The target was subunit S of a restriction endonuclease from Bacilli, possibly just one domain of it. In type I restriction enzymes, this subunit recognizes the DNA sequence.

Target sequence: MFLKNVNKHYNLGKDTYTWEQRKLVSMTNYKNGKGHEDKQSTIGKFELINLNSISISGGLKHSGKFIDEADDTLQKDDLVMILSDVGHGDLLGRVALIPEDDRFVLNQRVALLRPNATADPQFLFSYINAHQYYFKAQGAGMSQLNISKGSVENFISFVPIIEEQKKIGTFFKQLDNTITLLQRE

Starting binder, a 65-residue minibinder with two helices: RKKLLKELLEKGQEVLEVAKEEEEKFEKEKDKLSPEEVKNIRSAIKTIFKMIEKAFNQIEKELKK

This is the structural model for those sequences.
């Protein structure tokens, strides 16, 4: 029940939009990455997304690892999430957005979260990174902390309808682009 | 530069108004929700406001340069 869209309840007199309580599993398609150790190199056609690809601030970094052939590639606006941290868990659940189609391949210990039509990628990017404390709390292990597919998929969000997600996401995207440009000057 | 930052402020104000409207709707309807749901929704709304506030602070810093 609470995983369903509850907006427009009884049309109480106006265009009333409510925020929806949703699990991440209802907003994305989840896929684990796989290892490429026997095929990777310092040059190649596709850049690997690994644990070094995602900064603590949620930015995408260059991994420096590549492969020439892949069955699956990542698409623009895919979210990629760190599932393992050998430190104190501050990287667990950090996400980055993929900037273009068919340039990146998902490696092990990172997950793909591909937004469906009910979720705006930029909104999810900002929202998930703002809730990193949840993913850190889900970490399990001793020397290497890991979060499970279940912990990721069961993350409960409270999100506006898609049209408002897009407005919020567009604002944060434009802010990030503008600040980045001005800081380079 | 200054024009671009002012346009961002205007867009940010629109986002803030959306968030305020959703907070008001939540406060009117919260008694229909479990305590855990109320807690989660308040946390989500507070997070959105914090994100917007941080954005305004960044824009204001750039405008003062």
């Amino acid at each position: 029940m609470f995983l369903k869209n509850v907006n427009k309840h009884y049309n109480l007199g106006k265009d009333t939009y409510t925020w929806e309580q949703r699990k991440l599993v209802s907003m994305t398609n989840y896929k684990n990455g796989k290892g490429h150790e026997d095929k990777q190199s310092t040059i190649g056609k596709f850049e690997l997304i690994n644990l070094n690809s995602i900064s603590i601030s949620g930015g995408l970094k260059h991994s420096g690892k590549f492969i020439d052939e892949a069955d699956d590639t990542l698409q623009k606006d895919d979210l990629v999430m760190i599932l393992s941290d050998v430190g104190h868990g501050d990287l667990l659940g950090r996400v980055a957005l993929i900037p273009e189609d068919d340039r990146f391949v998902l490696n092990q210990r990172v997950a793909l979260l591909r937004p469906n039509a009910t979720a705006d990628p930029q909104f999810l990017f900002s929202y998930i990174n703002a809730h990193q404390y949840y993913f850190k709390a889900q970490g399990a292990g001793m020397s290497q902390l890991n979060i499970s597919k279940g912990s990721v998929e069961n993350f409960i969000s409270f999100v506006p309808i898609i049209e408002e997600q897009k407005k919020i996401g567009t604002f944060f995207k434009q802010l990030d682009n503008t600040i980045t440009l001005l800081q380079r000057e | 530069r200054k024009k671009l930052l002012k346009e961002l402020l205007e867009k940010g104000q629109e986002v803030l108004e959306v968030a305020k409207e959703e907070e008001e709707k939540f406060e009117k309807e919260k008694d229909k929700l479990s305590p855990e749901e109320v807690k989660n929704i308040r946390s989500a709304i507070k997070t959105i406001f914090k994100m917007i506030e941080k954005a305004f602070n960044q824009i204001e810093k750039e405008l003062k340069k």

The site ran along a target helix from E164 to L182. It also took in a second helical stretch around Y127 and H131, and the strand residues W19 and F158. Every structure and outcome here was computed rather than measured, so effects on binding remain predictions, however reasonable they look. Each variant was made from, and compared with, the incumbent, the best design up to that point. Mutations always refer to the binder.

## Variant 1: K11N, Q58V, E62Y

Binder K11 lay against target Q174, Q58 grazed L175 and I179, and E62 rested on I179 and L182. The variant ranked about level with the starting design, which remained the incumbent. N11 hydrogen-bonded to target Q174, V58 met I179, and Y62 kept the old contacts while adding a hydrogen bond to Q183. The new bonds brought no net gain, perhaps because exposed polar groups are already well satisfied by water.

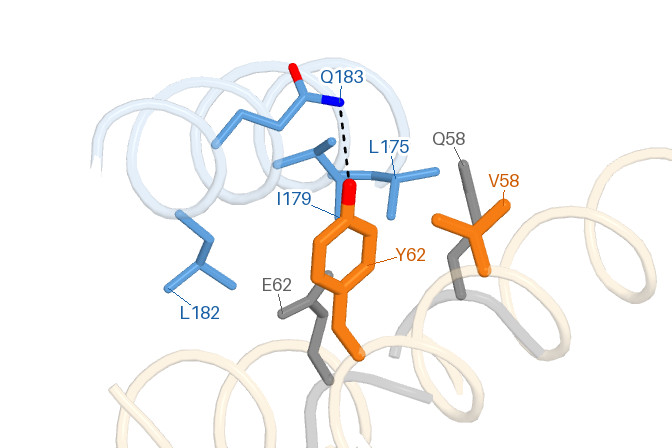
Binder E62Y and Q58V near target L175, I179, L182 and Q183, with old side chains gray, new ones orange and target residues blue. Here and below, any dashes link polar atoms that lie close in one sampled model; some don't hold up in repeat predictions, and the text doesn't count them.

## Variant 2: L5M, E37R, I52V

Binder L5 sat on target L182, while E37 only brushed Q21 and I52 only brushed F172. This combination ranked lower and was dropped. M5 still reached target L182, V52 stayed marginal, and R37 found no consistent partner. Binder I45 also lost target W19, so thinner hydrophobic packing may have contributed.

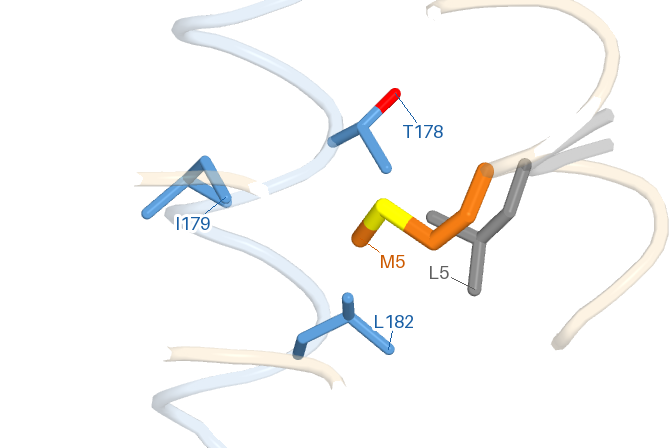
Binder L5M beside target T178, I179 and L182.

## Variant 3: L5W, E37N

The same leucine on target L182 was replaced, along with the glutamate at the edge of Q21. The result ranked below the incumbent. W5 spread over target T178, I179 and L182, and N37 remained peripheral. The contacts did not explain the drop, but they showed that touching more residues need not improve a design.

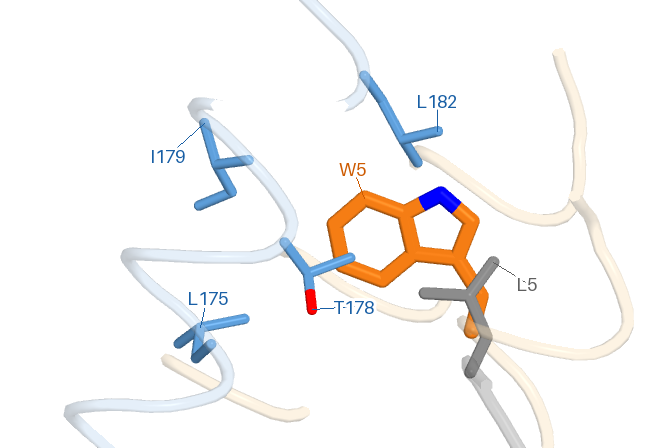
Binder L5W with target L175, T178, I179 and L182.

## Variant 4: L8Q, K11E

Binder L8 nestled among target Q174, L175 and T178, and K11 also leaned on Q174. Together the mutations ranked lower. Q8 retained only target Q174, while E11 skimmed F171 and Q174. A polar amide probably covered this partly hydrophobic surface less well than leucine, although K11E may have shared the cost.

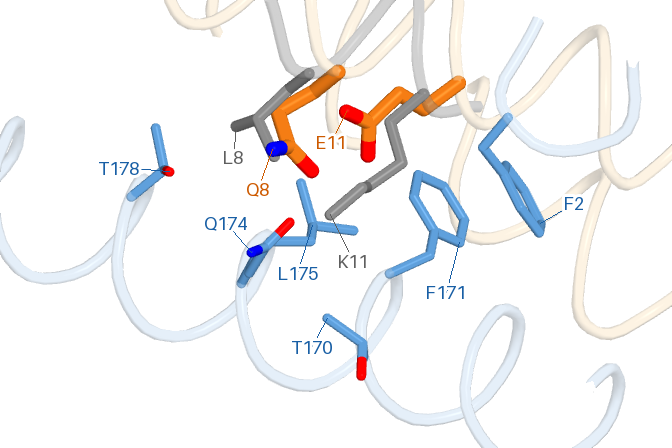
Binder L8Q and K11E facing target F171, Q174, L175 and T178.

## Variant 5: L8F, E22W

Besides L8 on the long target helix, this variant replaced E22, which touched target T18, hydrogen-bonded to W19 and lay near the similarly charged E164. It ranked lower. F8 contacted target F171, Q174 and L175, while W22 met W19, P160 and I168. The binder repositioned, gaining some contacts but losing others with target F123, Q174 and L182, which suggested that the large rings did not fit the original arrangement.

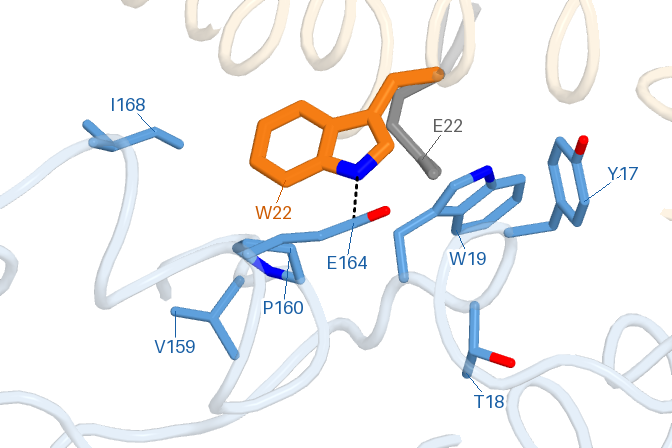
Binder E22W among target T18, W19, P160, E164 and I168.

## Variant 6: K11Q, V18M, I41L

Binder K11 had rested on target Q174, V18 on E164, and I41 on F158. The variant ranked higher and became the incumbent. Q11 turned to target F171, L41 kept F158, and M18 extended across E164, K167 and I168. Methionine's flexible chain could plausibly cover both I168 and the aliphatic parts of its charged neighbors, though no mutation was tested alone.

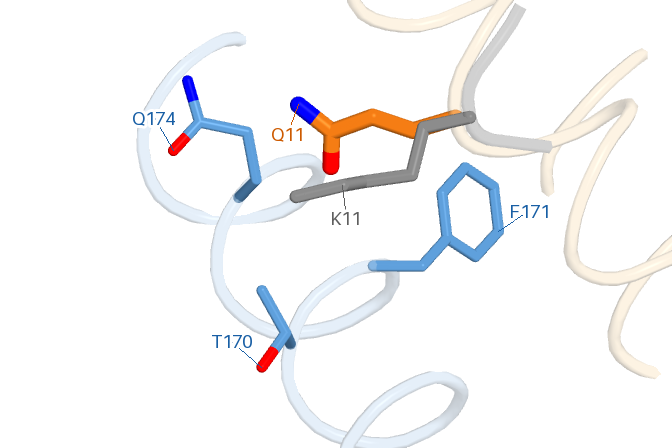
Binder K11Q next to target T170, F171 and Q174.

## Variant 7: M18W, N40W, T47N

Binder M18 spanned target E164, K167 and I168, N40 had no regular partner, and T47 touched A130 and H131. These changes ranked lower than the incumbent. W18 reached target W19 and P160 and hydrogen-bonded to E164, but left K167. W40 lay on target I156 and F158, and N47 bonded to H131 but gave up A130. Binder V15 lost target I168 and R1 lost a salt bridge to E185, so the additions may have come at the expense of the existing fit.

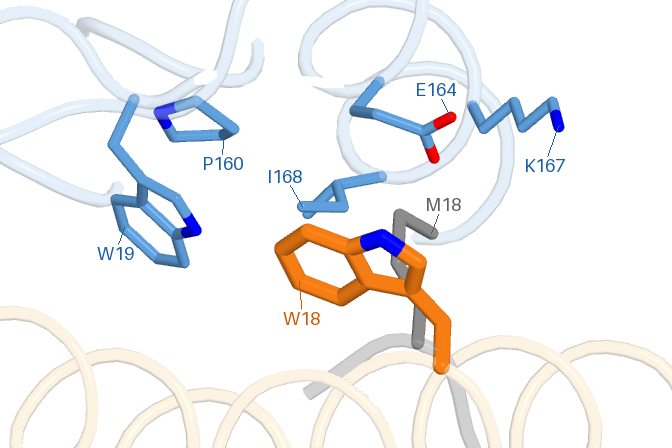
Binder M18W with target W19, P160, E164, K167 and I168.

## Variant 8: L8Y, Q11V, E22K

In the incumbent, L8 covered target F171, Q174, L175 and T178, Q11 touched F171, and E22 adjoined T18 and W19 near E164. The variant ranked far lower. Its placement on the target was too uncertain to read contacts from. Lysine might have been expected to suit the nearby negative charge, but any such benefit did not rescue this combination.

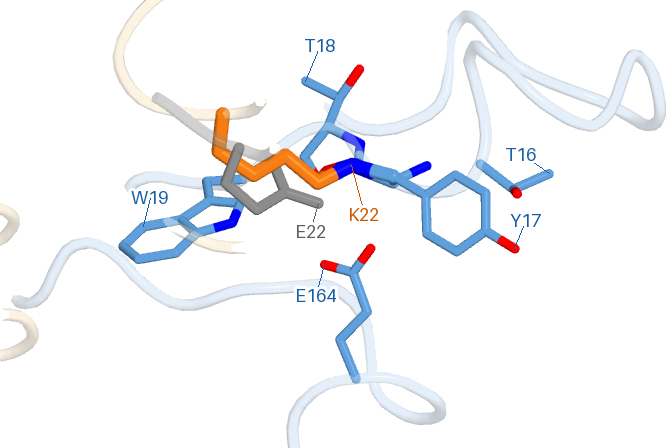
Binder E22K in the region of target T18, W19 and E164.

## Variant 9: L41E, A44I, I48K

Binder L41 and A44 both lay on target F158, and I48 sat against W19 and Y127. The ranking fell far below the incumbent's, and no reliable binding arrangement emerged. Putting two charges against an aromatic surface was a likely cause, since burying a charge strips away its water. The larger residue at position 44 may also have crowded the interface.

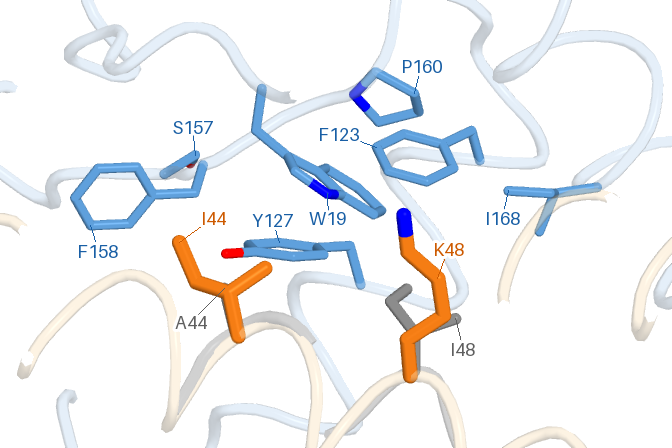
Binder A44I and I48K, overlaid on the earlier design's pose, with target W19, F123, Y127 and F158.

## Variant 10: R1Y, L8V, E22Y

Binder R1 touched target L182 and formed a salt bridge with E185, L8 occupied its patch from F171 to T178, and E22 bordered T18 and W19. This set ranked much lower. Y1 exchanged the salt bridge for a hydrogen bond, V8 no longer reached target T178, and Y22 lay on W19 and F158. Binder I59 also lost target F171. Poorer packing on the long helix may have mattered, as may the bulk at position 22.

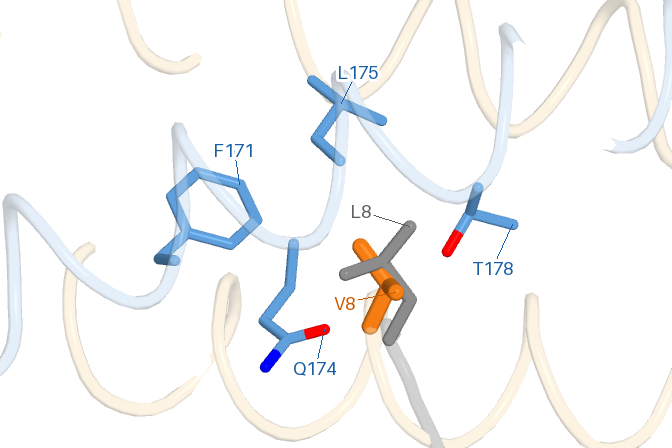
Binder L8V against target F171, Q174, L175 and T178.

## Variant 11: A44V, I45W, A55Q

Binder A44 faced target F158, A55 faced F171, and I45 had no persistent contact in the incumbent. The variant ranked far lower and could not be placed on the target with confidence. All three side chains had grown. Alanines often allow a helix to approach closely, so crowding was a reasonable but unconfirmed explanation.

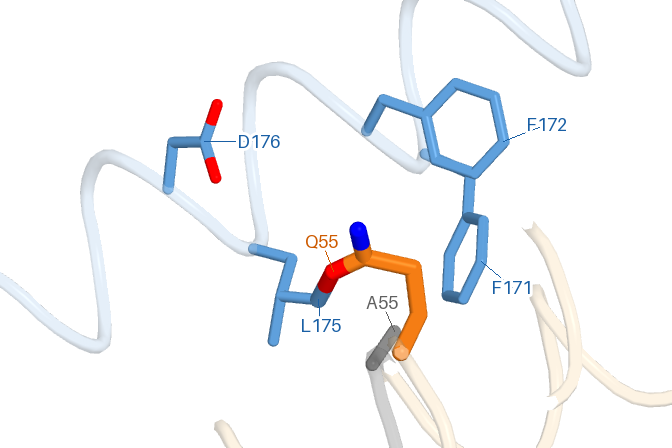
Binder A55Q near target F171, F172, L175 and D176.

## Variant 12: K25I, S43I, I48L

Binder K25 touched target T18, S43 lightly met Y133, and I48 contacted W19 and Y127. Ranking higher, this variant took over as incumbent. I25 lay across target T16 and T18, I43 still only grazed Y133, and L48 kept W19 while trading Y127 for I168. Binder N40 gained a hydrogen bond to target Q21. Isoleucine may have suited the threonine methyl groups, and leucine favors helices, but the gain belonged to the set.

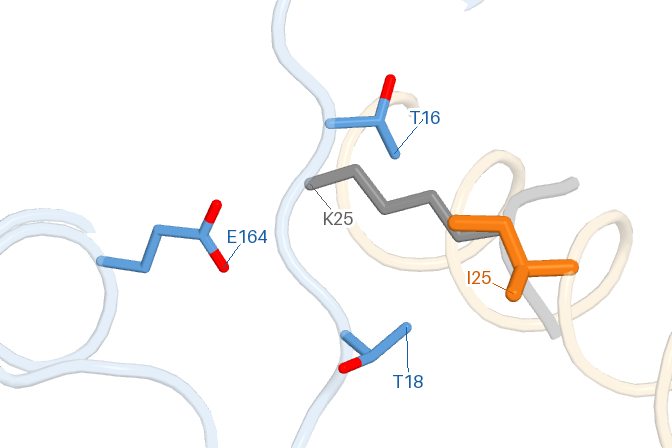
Binder K25I alongside target T16, T18 and E164.

## Variant 13: E22G, E62L

Binder E22 touched target T18 and W19 and hydrogen-bonded to the W19 backbone, while E62 rested on I179. The pair ranked higher and was carried forward as the new incumbent. G22 made only faint contact with target W19 and F158, and L62 covered I179 and L182. The binder settled into a different position, where M18 made a backbone hydrogen bond to target W19 and E14 formed a salt bridge with K167. Removing the side chain at position 22 probably made room for this rearrangement.

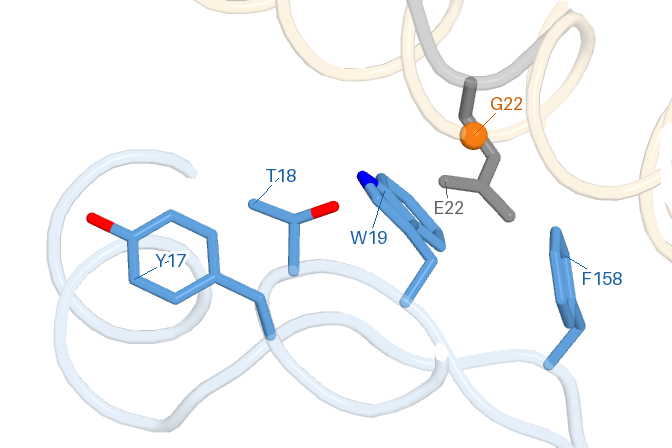
Binder E22G beside target Y17, T18, W19 and F158.

## Variant 14: M18I, G22P, L62E

Binder M18 bonded to target W19 and covered E164, K167 and I168, G22 skimmed W19 and F158, and L62 lay on I179 and L182. The variant ranked lower. I18 kept the hydrogen bond but lost target I168, P22 pressed on W19 and F158, and E62 retained leucine's partners. Binder I25 left target W19, and E37 and L41 left Q21. Proline's tendency to distort helices, or isoleucine's shorter reach, could have been responsible.

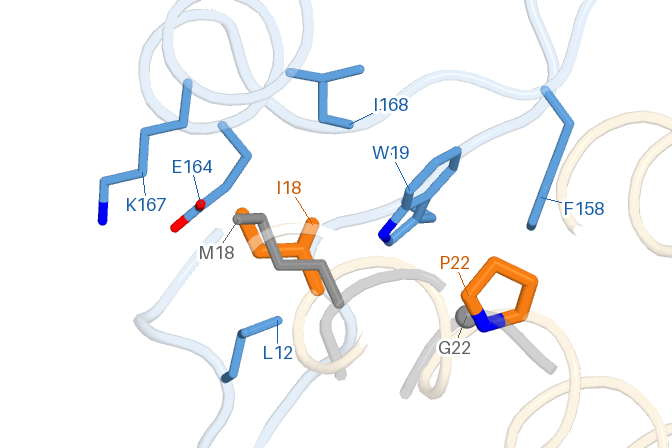
Binder M18I and G22P with target W19, F158, E164, K167 and I168.

## Variant 15: A19V, N57K, L62E

Binder A19 just reached target W19, N57 had no lasting contact, and L62 covered I179 and L182. The ranking was essentially unchanged, and the incumbent stayed. V19 met target W19 more fully, K57 remained unengaged, and E62 kept I179 while hydrogen-bonding to Q183. Position 62 thus appeared tolerant, which pointed to positions 18 and 22 for the previous loss and to glycine for the gain in variant 13.

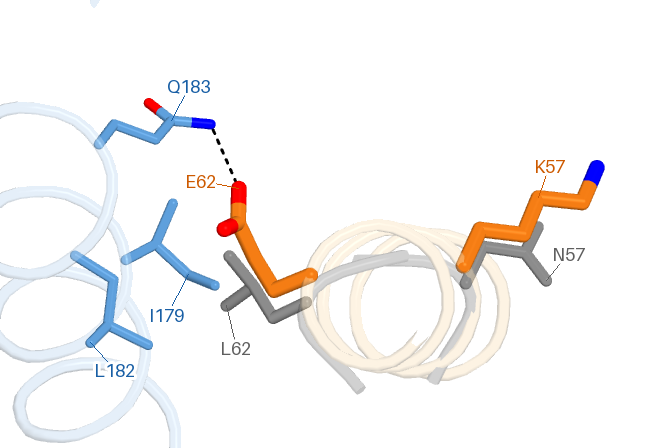
Binder L62E and N57K, shown with target I179, L182 and Q183.

## Variant 16: M18I, G22H, L62E

Again the mutations replaced M18 on target W19, E164, K167 and I168, G22 beside W19 and F158, and L62 on I179 and L182. This version ranked below the incumbent. H22 hydrogen-bonded to target W19, E164 and the Y17 backbone, but the binder moved. I18 lost target W19 and I168, and E62 kept only I179. The new bonds apparently did not repay the disturbed fit, although M18I and G22H were never separated.

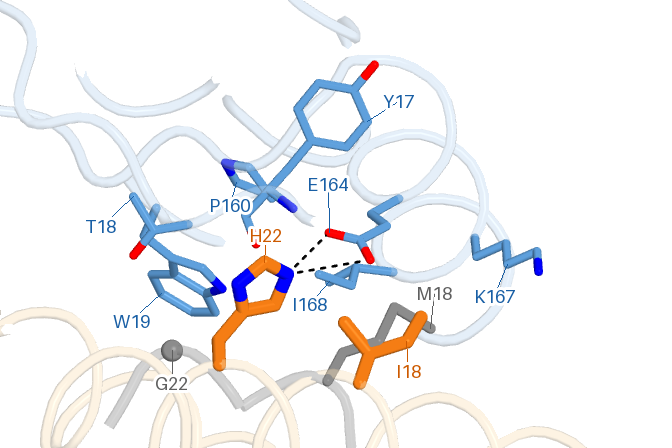
Binder M18I and G22H among target Y17, T18, W19, E164, K167 and I168.

## Variant 17: E37R, A44S, L48F

Binder E37 hydrogen-bonded to target Q21, A44 lightly touched Y127, H131 and F158, and L48 rested on W19. The variant ranked about the same and was not adopted. R37 kept the bond and added target I156, S44 bonded to Y127 and H131, and F48 contacted W19, Y127 and I168. A small polar residue at 44 and an aromatic one at 48 seemed acceptable, without offering a net benefit.

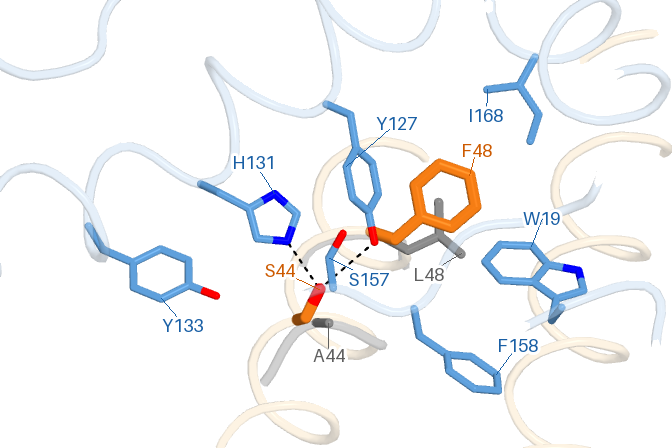
Binder A44S and L48F with target W19, Y127, H131, F158 and I168.

## The resulting design

The best design overall was variant 13, which ranked far higher than the start and had a confidently predicted interface. It carried K11Q, V18M, E22G, K25I, I41L, S43I, I48L and E62L.

Final sequence: RKKLLKELLEQGQEVLEMAKEGEEIFEKEKDKLSPEEVKNLRIAIKTLFKMIEKAFNQIEKLLKK

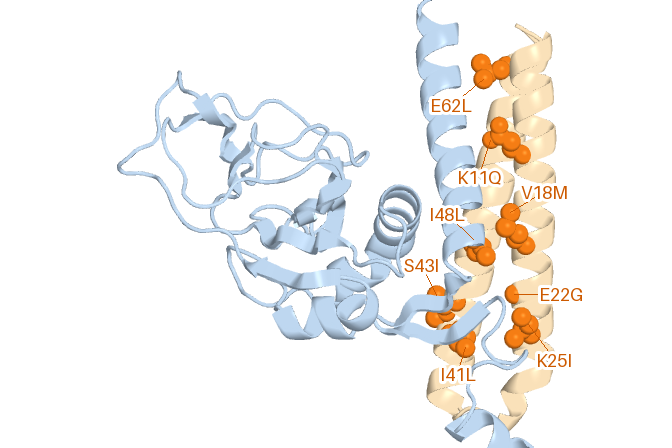
The whole final complex, with the target pale blue, the binder pale orange and side chains that differ from the start as orange spheres.

## What this target wants from a binder

The predictions favored hydrophobic coverage of the long target helix, from I168 through F171 and L175 to L182, supplied by binder L5, L8, V15, A55 and I59. Every variant that replaced L5 or L8 ranked lower, though always with other mutations present. Binder M51 extended the coverage to target S126, A130 and F172.

Around target W19 and F158, the favored binder had flexible methionine at 18, glycine at 22, and hydrophobic residues at 25, 26, 41, 45 and 48. Position 44 did best when small, whereas 48 accepted leucine or phenylalanine and the outlying position 62 tolerated varied chemistry. Polar contacts from binder E14 to target K167 and from E37 to Q21 flanked this core.

The predictions argued against charges at binder positions 41 and 48, bulky or rigid residues at 22, and enlarging the alanines at 44 and 55 much, with the caution that these changes all came in groups. Extra hydrogen bonds and larger rings repeatedly failed to raise the ranking, which suggested that a close overall fit mattered more than any added contact.